# Designing a nanobody against a Symploca Roadblock/LAMTOR2 protein

A tryptophan sits on one helix of our target, a Roadblock/LAMTOR2 domain-containing protein from an unclassified Symploca, with hydrophobic and charged side chains around it. We follow a 116-residue nanobody directed at this surface.

Target sequence: MKSYSDSEDILNALEILFDWFITRTIGIDGIALVLNSNIIARSERSEEEFDTTVIASLLANLSETTIETLGDNINLCYVNLITQNANGELQAWTIVYPYENYRLIFSGKIDREKKIQLDQAVDSYVQDLVPLIKSYDNIT

Starting nanobody: QVQLVESGGGLVQPGGRLRLSCAASGFNIEYAEFQWYRQSPGTERELVAAISFSGTLTDYGDSVKGRFTISRDNAKTTVYLEMNSLKPEDTATYYCSARYSKGNYWGRGTQVTVSS

Modelled complex:
Amino acid sequence: MKSYSDSEDILNALEILFDWFITRTIGIDGIALVLNSNIIARSERSEEEFDTTVIASLLANLSETTIETLGDNINLCYVNLITQNANGELQAWTIVYPYENYRLIFSGKIDREKKIQLDQAVDSYVQDLVPLIKSYDNIT
Amino acid sequence: QVQLVESGGGLVQPGGRLRLSCAASGFNIEYAEFQWYRQSPGTERELVAAISFSGTLTDYGDSVKGRFTISRDNAKTTVYLEMNSLKPEDTATYYCSARYSKGNYWGRGTQVTVSS
């Protein structure tokens, strides 16, 4: 009878799904699940997309700015950032707030014309991910 | 011990149908992604179909789209490949594969031959 590592099995299943989404979706090069500023599950196409210190700072600043501007009874649900480097290359960052203190971060290079299809894909993927996130939360 | 056992292969005429089964044991398949691959002599293995752990996401190789359907029955611990409108080009050894935890697992394969 299995009684150990159900939480690790769930995190591994999440990373398998992240890889599914990355390999099949233009505009997604990395996905991370963050709990309390720690990356607890991740998958990346070829090189490190995520820096833990940068992610922690970004998430904290978004929370602080929202509270300062809109009050502490307003919660973020979804944040989309598009950045452009010196060579004109676009990067999309999509931060989703799927459940409690969990954050999902999608990152990848995009063409501006594909943004709507990317957003629709992310919405569909989040629906597949939320049940696993809830299952993980329930056993930890 | 993880085990994947394919069955259902055989000889069939062009335009025919086959259903492959992959019986899985030794792990919790509800946390596994499954794939079907195929390989003809002198070629590299190619992805035929993939299915996510819940069965809600599927993917197919371009040459089989519209003709093949992957499905899973977690209660029976079995993954299926329904193959319709078979062509001589579909002749290959078909392998069941699973991604689970930190490993990739393979069956030993079943032969499908499409010939007049």
């Amino acid at each position: 009878m299995k009684s150990y590592s159900d939480s690790e099995d769930i995190l591994n299943a999440l990373e398998i799904l992240f890889d599914w989404f990355i390999t099949r979706t233009i505009g997604i090069d990395g996905i991370a699940l963050v709990l309390n500023s720690n990356i607890i599950a991740r998958s990346e196409r070829s090189e490190e997309e995520f820096d833990t210190t940068v992610i922690a700072s970004l998430l904290a600043n978004l929370s602080e700015t929202t509270i300062e501007t809109l009050g502490d009874n307003i919660n973020l649900c979804y944040v989309n950032l598009i950045t452009q480097n010196a060579n004109g290359e676009l990067q999309a960052w999509t931060i989703v707030y799927p459940y409690e203190n969990y954050r999902l971060i999608f990152s990848g290079k995009i063409d501006r014309e594909k943004k709507i299809q990317l957003d629709q894909a992310v919405d569909s993927y989040v629906q597949d991910l939320v049940p696993l996130i809830k299952s993980y939360d329930n056993i930890t | 011990q993880v085990q994947l056992v394919e069955s259902g292969g055989g000889l069939v005429q062009p335009g025919g149908r086959l259903r492959l089964s992959c019986a899985a044991s030794g792990f919790n398949i509800e946390y596994a992604e499954f794939q079907w691959y195929r390989q003809s002599p002198g070629t590299e293995r190619e992805l035929v179909a993939a299915i996510s752990f819940s069965g809600t996401l599927t993917d197919y190789g371009d040459s089989v789209k519209g003709r093949f359907t992957i499905s899973r029955d977690n209660a029976k611990t079995t993954v299926y490949l329904e193959m319709n409108s078979l062509k001589p080009e579909d002749t290959a050894t078909y392998y069941c594969s699973a991604r689970y935890s930190k490993g990739n697992y393979w069956g030993r394969g079943t032969q499908v031959t499409v010939s007049s």

All structures and binding effects here are predicted by computation, and none is measured. A script makes each candidate by mutating the parent sequence, the best design so far. Numbering runs sequentially along each chain, without an antibody scheme.

At the start, the binder's E33, A50, L57 and D59 surround that tryptophan, target W20.

1. Carrying F to W at position 27 and F to S at position 53, the binder is predicted to bind about as well as the parent sequence. Position 27 in CDR1 has no lasting target contact either way. In CDR2, F53 rests against target L17 and L132, whereas serine only grazes L17. Binder S52 now meets target W20, which may compensate. Neither mutation is kept.

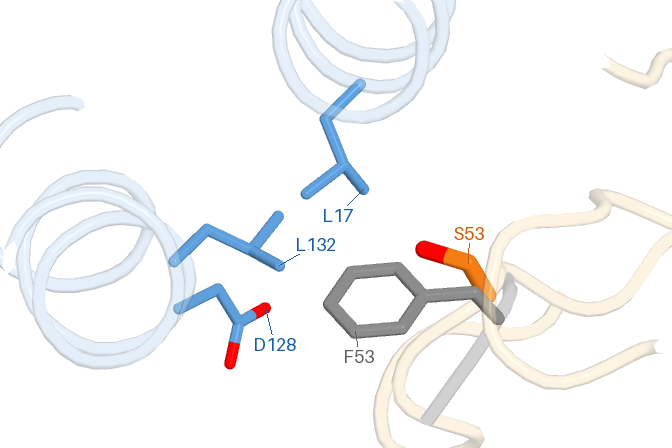
F to S at position 53 near target L17, D128 and L132, with the old side chain gray, the new orange and target residues blue. Throughout, dashed lines are the polar contacts of just the one model drawn; only those that persist from model to model count as bonds in the text.

2. The predicted outcome of Y to R at position 31 and E to Q at position 33 is a large loss of binding. In the parent's CDR1, Y31 lies against target D9, I10, A13 and L132, and E33 against I16 and W20. Arginine may suit that largely hydrophobic patch poorly, but the candidate cannot be placed reliably, and neither mutation is tested alone.

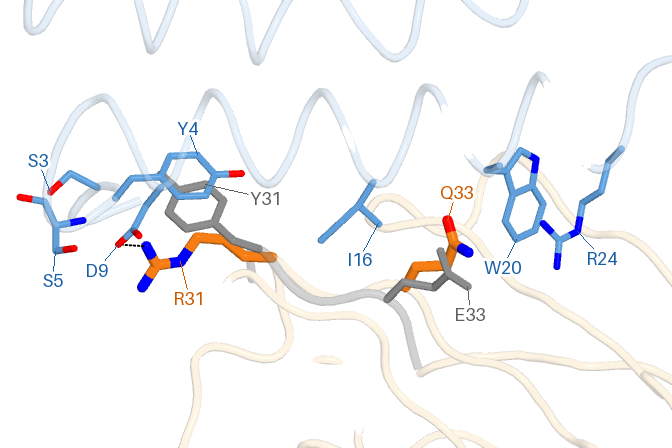
Y to R at position 31 and E to Q at position 33, with target D9, I16 and W20.

3. For L to F at position 57, the computed verdict is an equivalent binder. The CDR2 ring keeps leucine's contacts with target W20, F21 and D128 and adds Y125. Binder S54 gains a hydrogen bond to target D128, while binder E33 leaves target I16. These changes may cancel out, and the parent sequence stays.

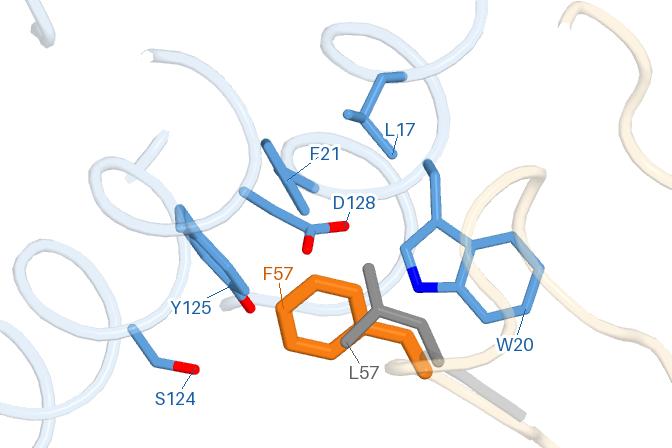
L to F at position 57, with target W20, F21 and Y125.

4. With T to R at position 56 and L to F at position 57, the nanobody is expected to bind more strongly. T56 hydrogen-bonds to target D128. The longer, positive arginine forms a salt bridge with that acid and hydrogen-bonds to target S124 and Q127, while F57 again meets the target's aromatic cluster. Since F57 alone changes little, arginine likely makes the difference, at least alongside it. Both mutations enter the parent sequence.

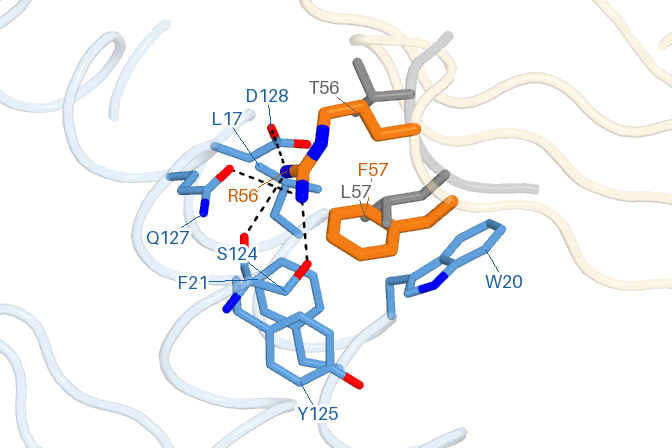
T to R at position 56 and L to F at position 57, with target W20, S124, Q127 and D128.

5. The modelled result of I to T at position 51 and S to A at position 54 is a loss of binding. Either residue at 51 only brushes target W20. Alanine lacks the hydroxyl that bonds to target D128, and binder R56 loses its hydrogen bonds to target S124. A thinner polar network is a plausible cause, though position 51 may contribute.

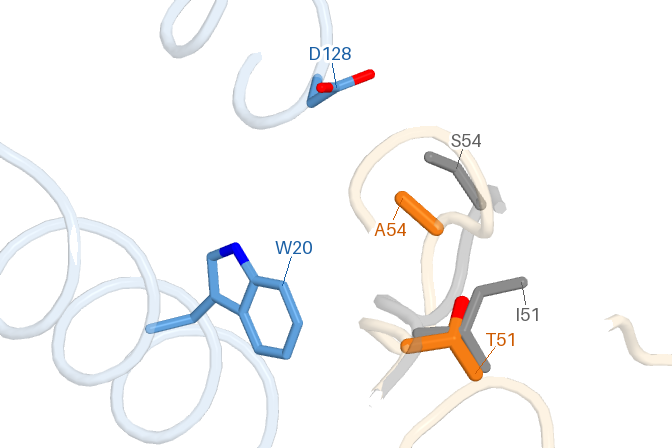
I to T at position 51 and S to A at position 54, with target W20 and D128.

6. Next is K to H at position 102, and the prediction is an impaired binder. Both CDR3 side chains make only glancing contact with target N12. The cost may be indirect, as binder Y31 leaves target L132 and binder R99 leaves target I16.

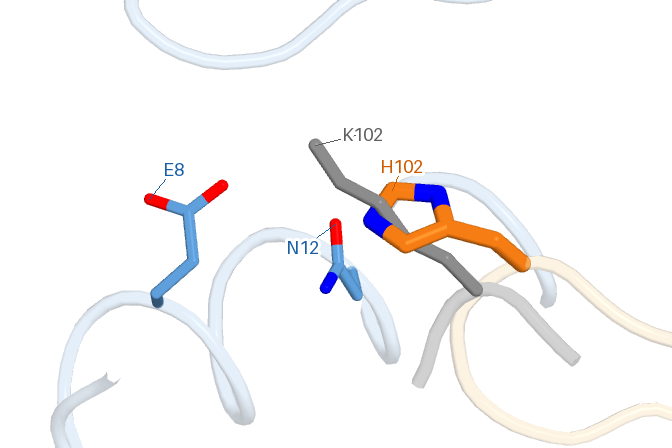
K to H at position 102, with target E8 and N12.

7. Carrying S to V at position 101, the binder is predicted to be far weaker. Serine hydrogen-bonds to target N12, whereas valine presses against D9, N12 and A13. Binder Y100 also loses its hydrogen bond to target D9. Even with a new salt bridge from binder K102 to that aspartate, a branched, nonpolar group seems to suit this polar spot badly.

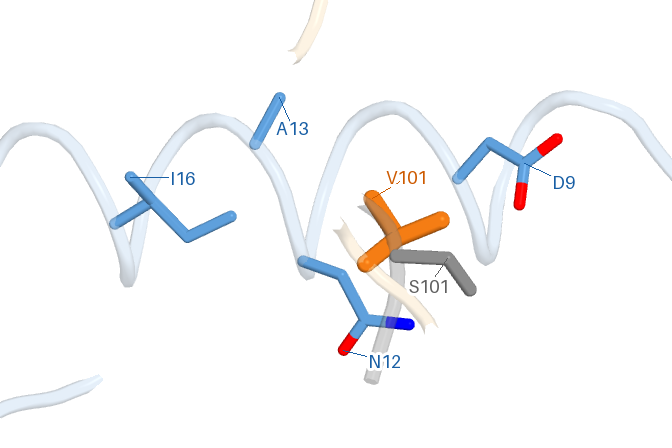
S to V at position 101, with target D9, N12 and A13.

8. The computed outcome of I to F at position 51 is a large loss of binding. Both residues hardly reach target W20, and the binder's neighboring S52 and F53 actually gain contacts. The contacts do not explain this result.

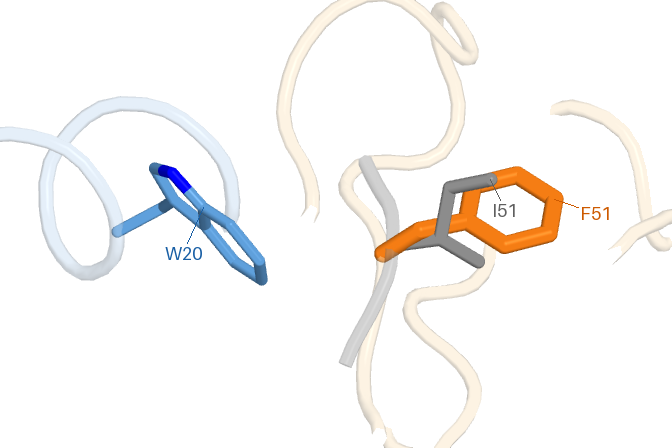
I to F at position 51, with target W20.

9. For S to D at position 52 and S to N at position 54, the predicted verdict is a badly impaired binder, with no dependable placement on the target. In the parent sequence, S52 skims target L17, W20 and D128, and S54 hydrogen-bonds to D128. Charge repulsion from the new aspartate, or crowding by either residue, could be responsible.

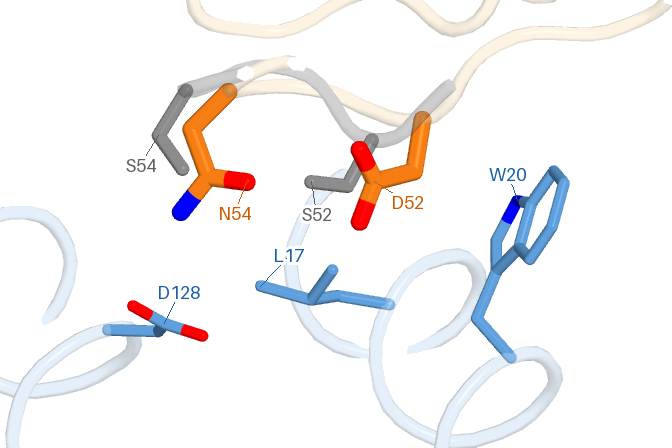
S to D at position 52 and S to N at position 54, with target L17, W20 and D128.

10. With R to K at position 99 and S to G at position 101, the nanobody is expected to bind more strongly. Lysine stays against target I16 but lacks arginine's salt bridge to D19 in this model. Glycine gives up the hydrogen bond to target N12, while binder Y100 settles against target D9. Less bulk may let CDR3 seat better, though neither mutation can take sole credit. Both are carried forward.

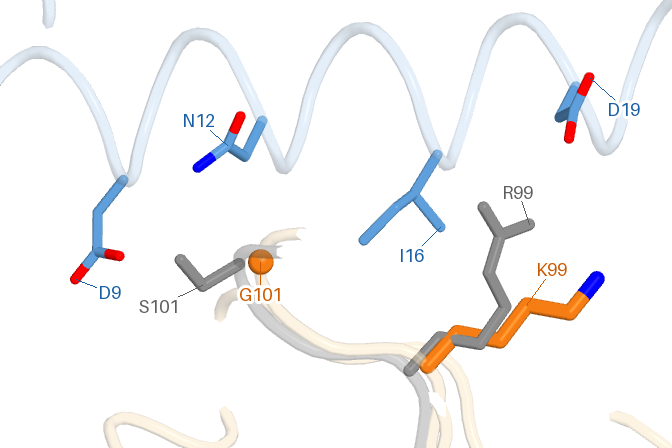
R to K at position 99 and S to G at position 101, with target D9, N12, I16 and D19.

11. The modelled outcome of A to P at position 50 and F to A at position 57 is a large loss of binding. A57 loses the ring's contacts with target W20, F21, Y125 and D128. Proline makes less contact with W20 than A50 does, and binder D59 slips off it too. Uncovering the aromatic cluster is the likely cost.

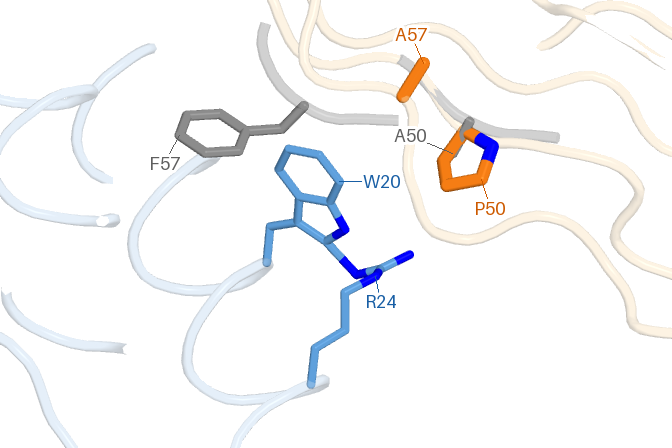
A to P at position 50 and F to A at position 57 near target W20 and R24, with the old binder overlaid on the new pose.

12. For F to E at position 57 and G to L at position 101, the prediction is a severely impaired binder. No reliable complex emerges, so the cause is uncertain. Glutamate would bring a charge to the target's aromatic cluster beside acidic D128, and leucine would add bulk where glycine just grazes target N12 and I16.

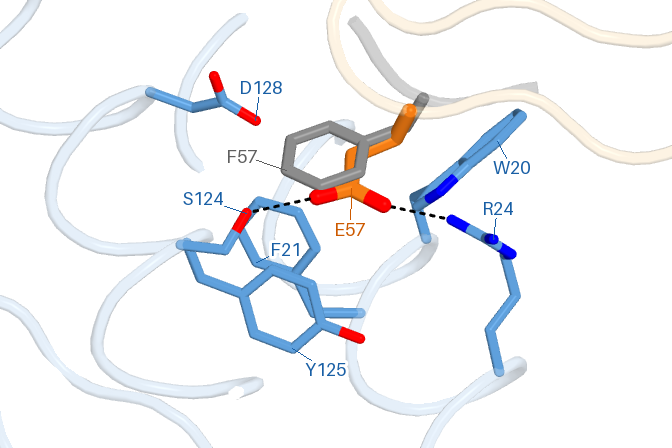
F to E at position 57, with target W20, F21, Y125 and D128.

13. Carrying Y to Q at position 31 and S to N at position 54, the binder is predicted to be far weaker. Glutamine removes the ring lying against target I10, A13 and L132, and asparagine replaces a hydrogen-bond partner of target D128. Either could matter, and the modelled placement is too uncertain to show new contacts.

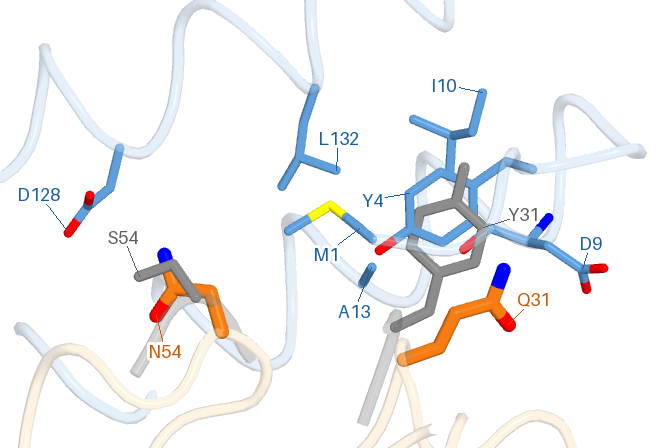
Y to Q at position 31 and S to N at position 54, with target I10, A13, D128 and L132.

14. The computed result of G to V at position 101 is a large loss of binding. Valine again fills the space by target D9, N12 and A13. Binder Y31 loses target D9 and I10, and binder Y100 loses its hydrogen bond to D9. As in candidate 7, valine appears to gain contacts at its neighbors' expense.

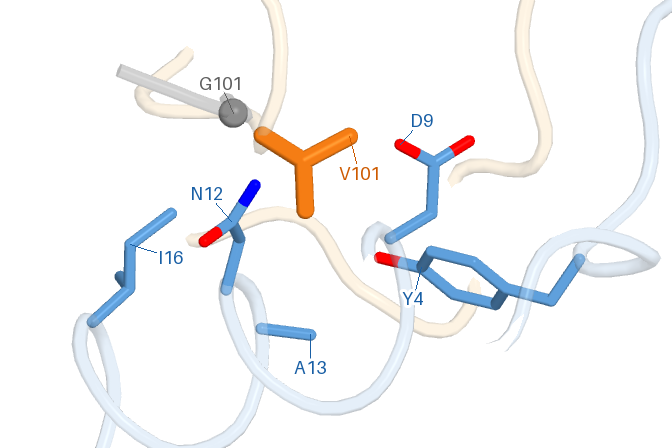
G to V at position 101, with target D9, N12 and A13.

15. For F to V at position 53, the predicted verdict is an improved binder. Valine keeps target L17 and trades L132 for I16. Binder S52 meets target W20, while binder Y100 and K102 engage target Y4. A compact hydrophobic group may let the loops fit better while retaining the contact that serine largely gives up in candidate 1. The mutation is kept.

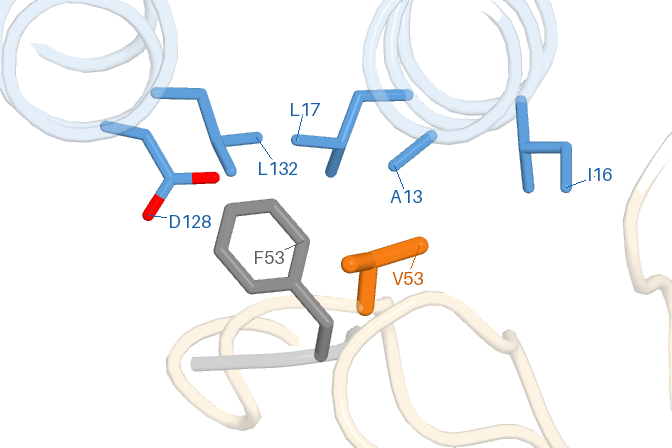
F to V at position 53, with target I16, L17 and L132.

16. With S to I at position 52 and Y to I at position 100, the nanobody is expected to bind far more weakly. I52 extends serine's contact with target W20 to L17 and F21. However, I100 only brushes target I16, giving up tyrosine's contact with Y4 and hydrogen bond to D9. That loss may dominate, though crowding at 52 is also possible.

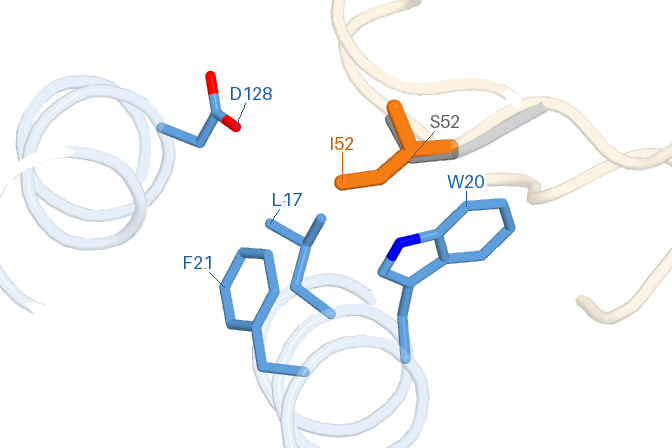
S to I at position 52, with target L17, W20 and F21.

The best design is candidate 15, which carries V53, R56, F57, K99 and G101. It is predicted to bind far better than the start, with a confidently modelled interface.

Final nanobody: QVQLVESGGGLVQPGGRLRLSCAASGFNIEYAEFQWYRQSPGTERELVAAISVSGRFTDYGDSVKGRFTISRDNAKTTVYLEMNSLKPEDTATYYCSAKYGKGNYWGRGTQVTVSS

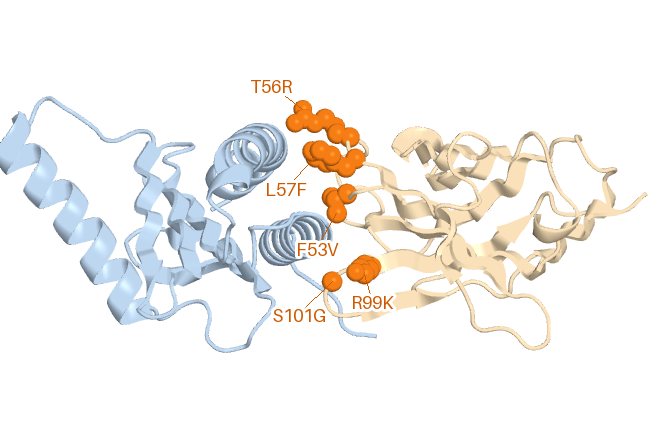
The final complex, with the target pale blue, the binder pale orange and mutated side chains as orange spheres.

The predictions favor a binder that covers the target's hydrophobic center and pairs with the charges around it. In CDR2, that means phenylalanine or leucine at 57 against target W20 and F21, and a compact valine at 53 against target I16 and L17. Binder S54 and R56 supply a hydroxyl and a positive charge for target D128, while binder D59 pairs with target R24.

Around target D9, the predictions favor keeping the binder's tyrosines at 31 and 100, with glycine at 101. Binder K99 and K102 form salt bridges to target D19 and E15 in the final model. The clearest things to avoid are bulk at 101, phenylalanine at 51 and histidine at 102. Paired mutations also argue against a tiny or acidic residue at 57, and against replacing the serines at 52 and 54.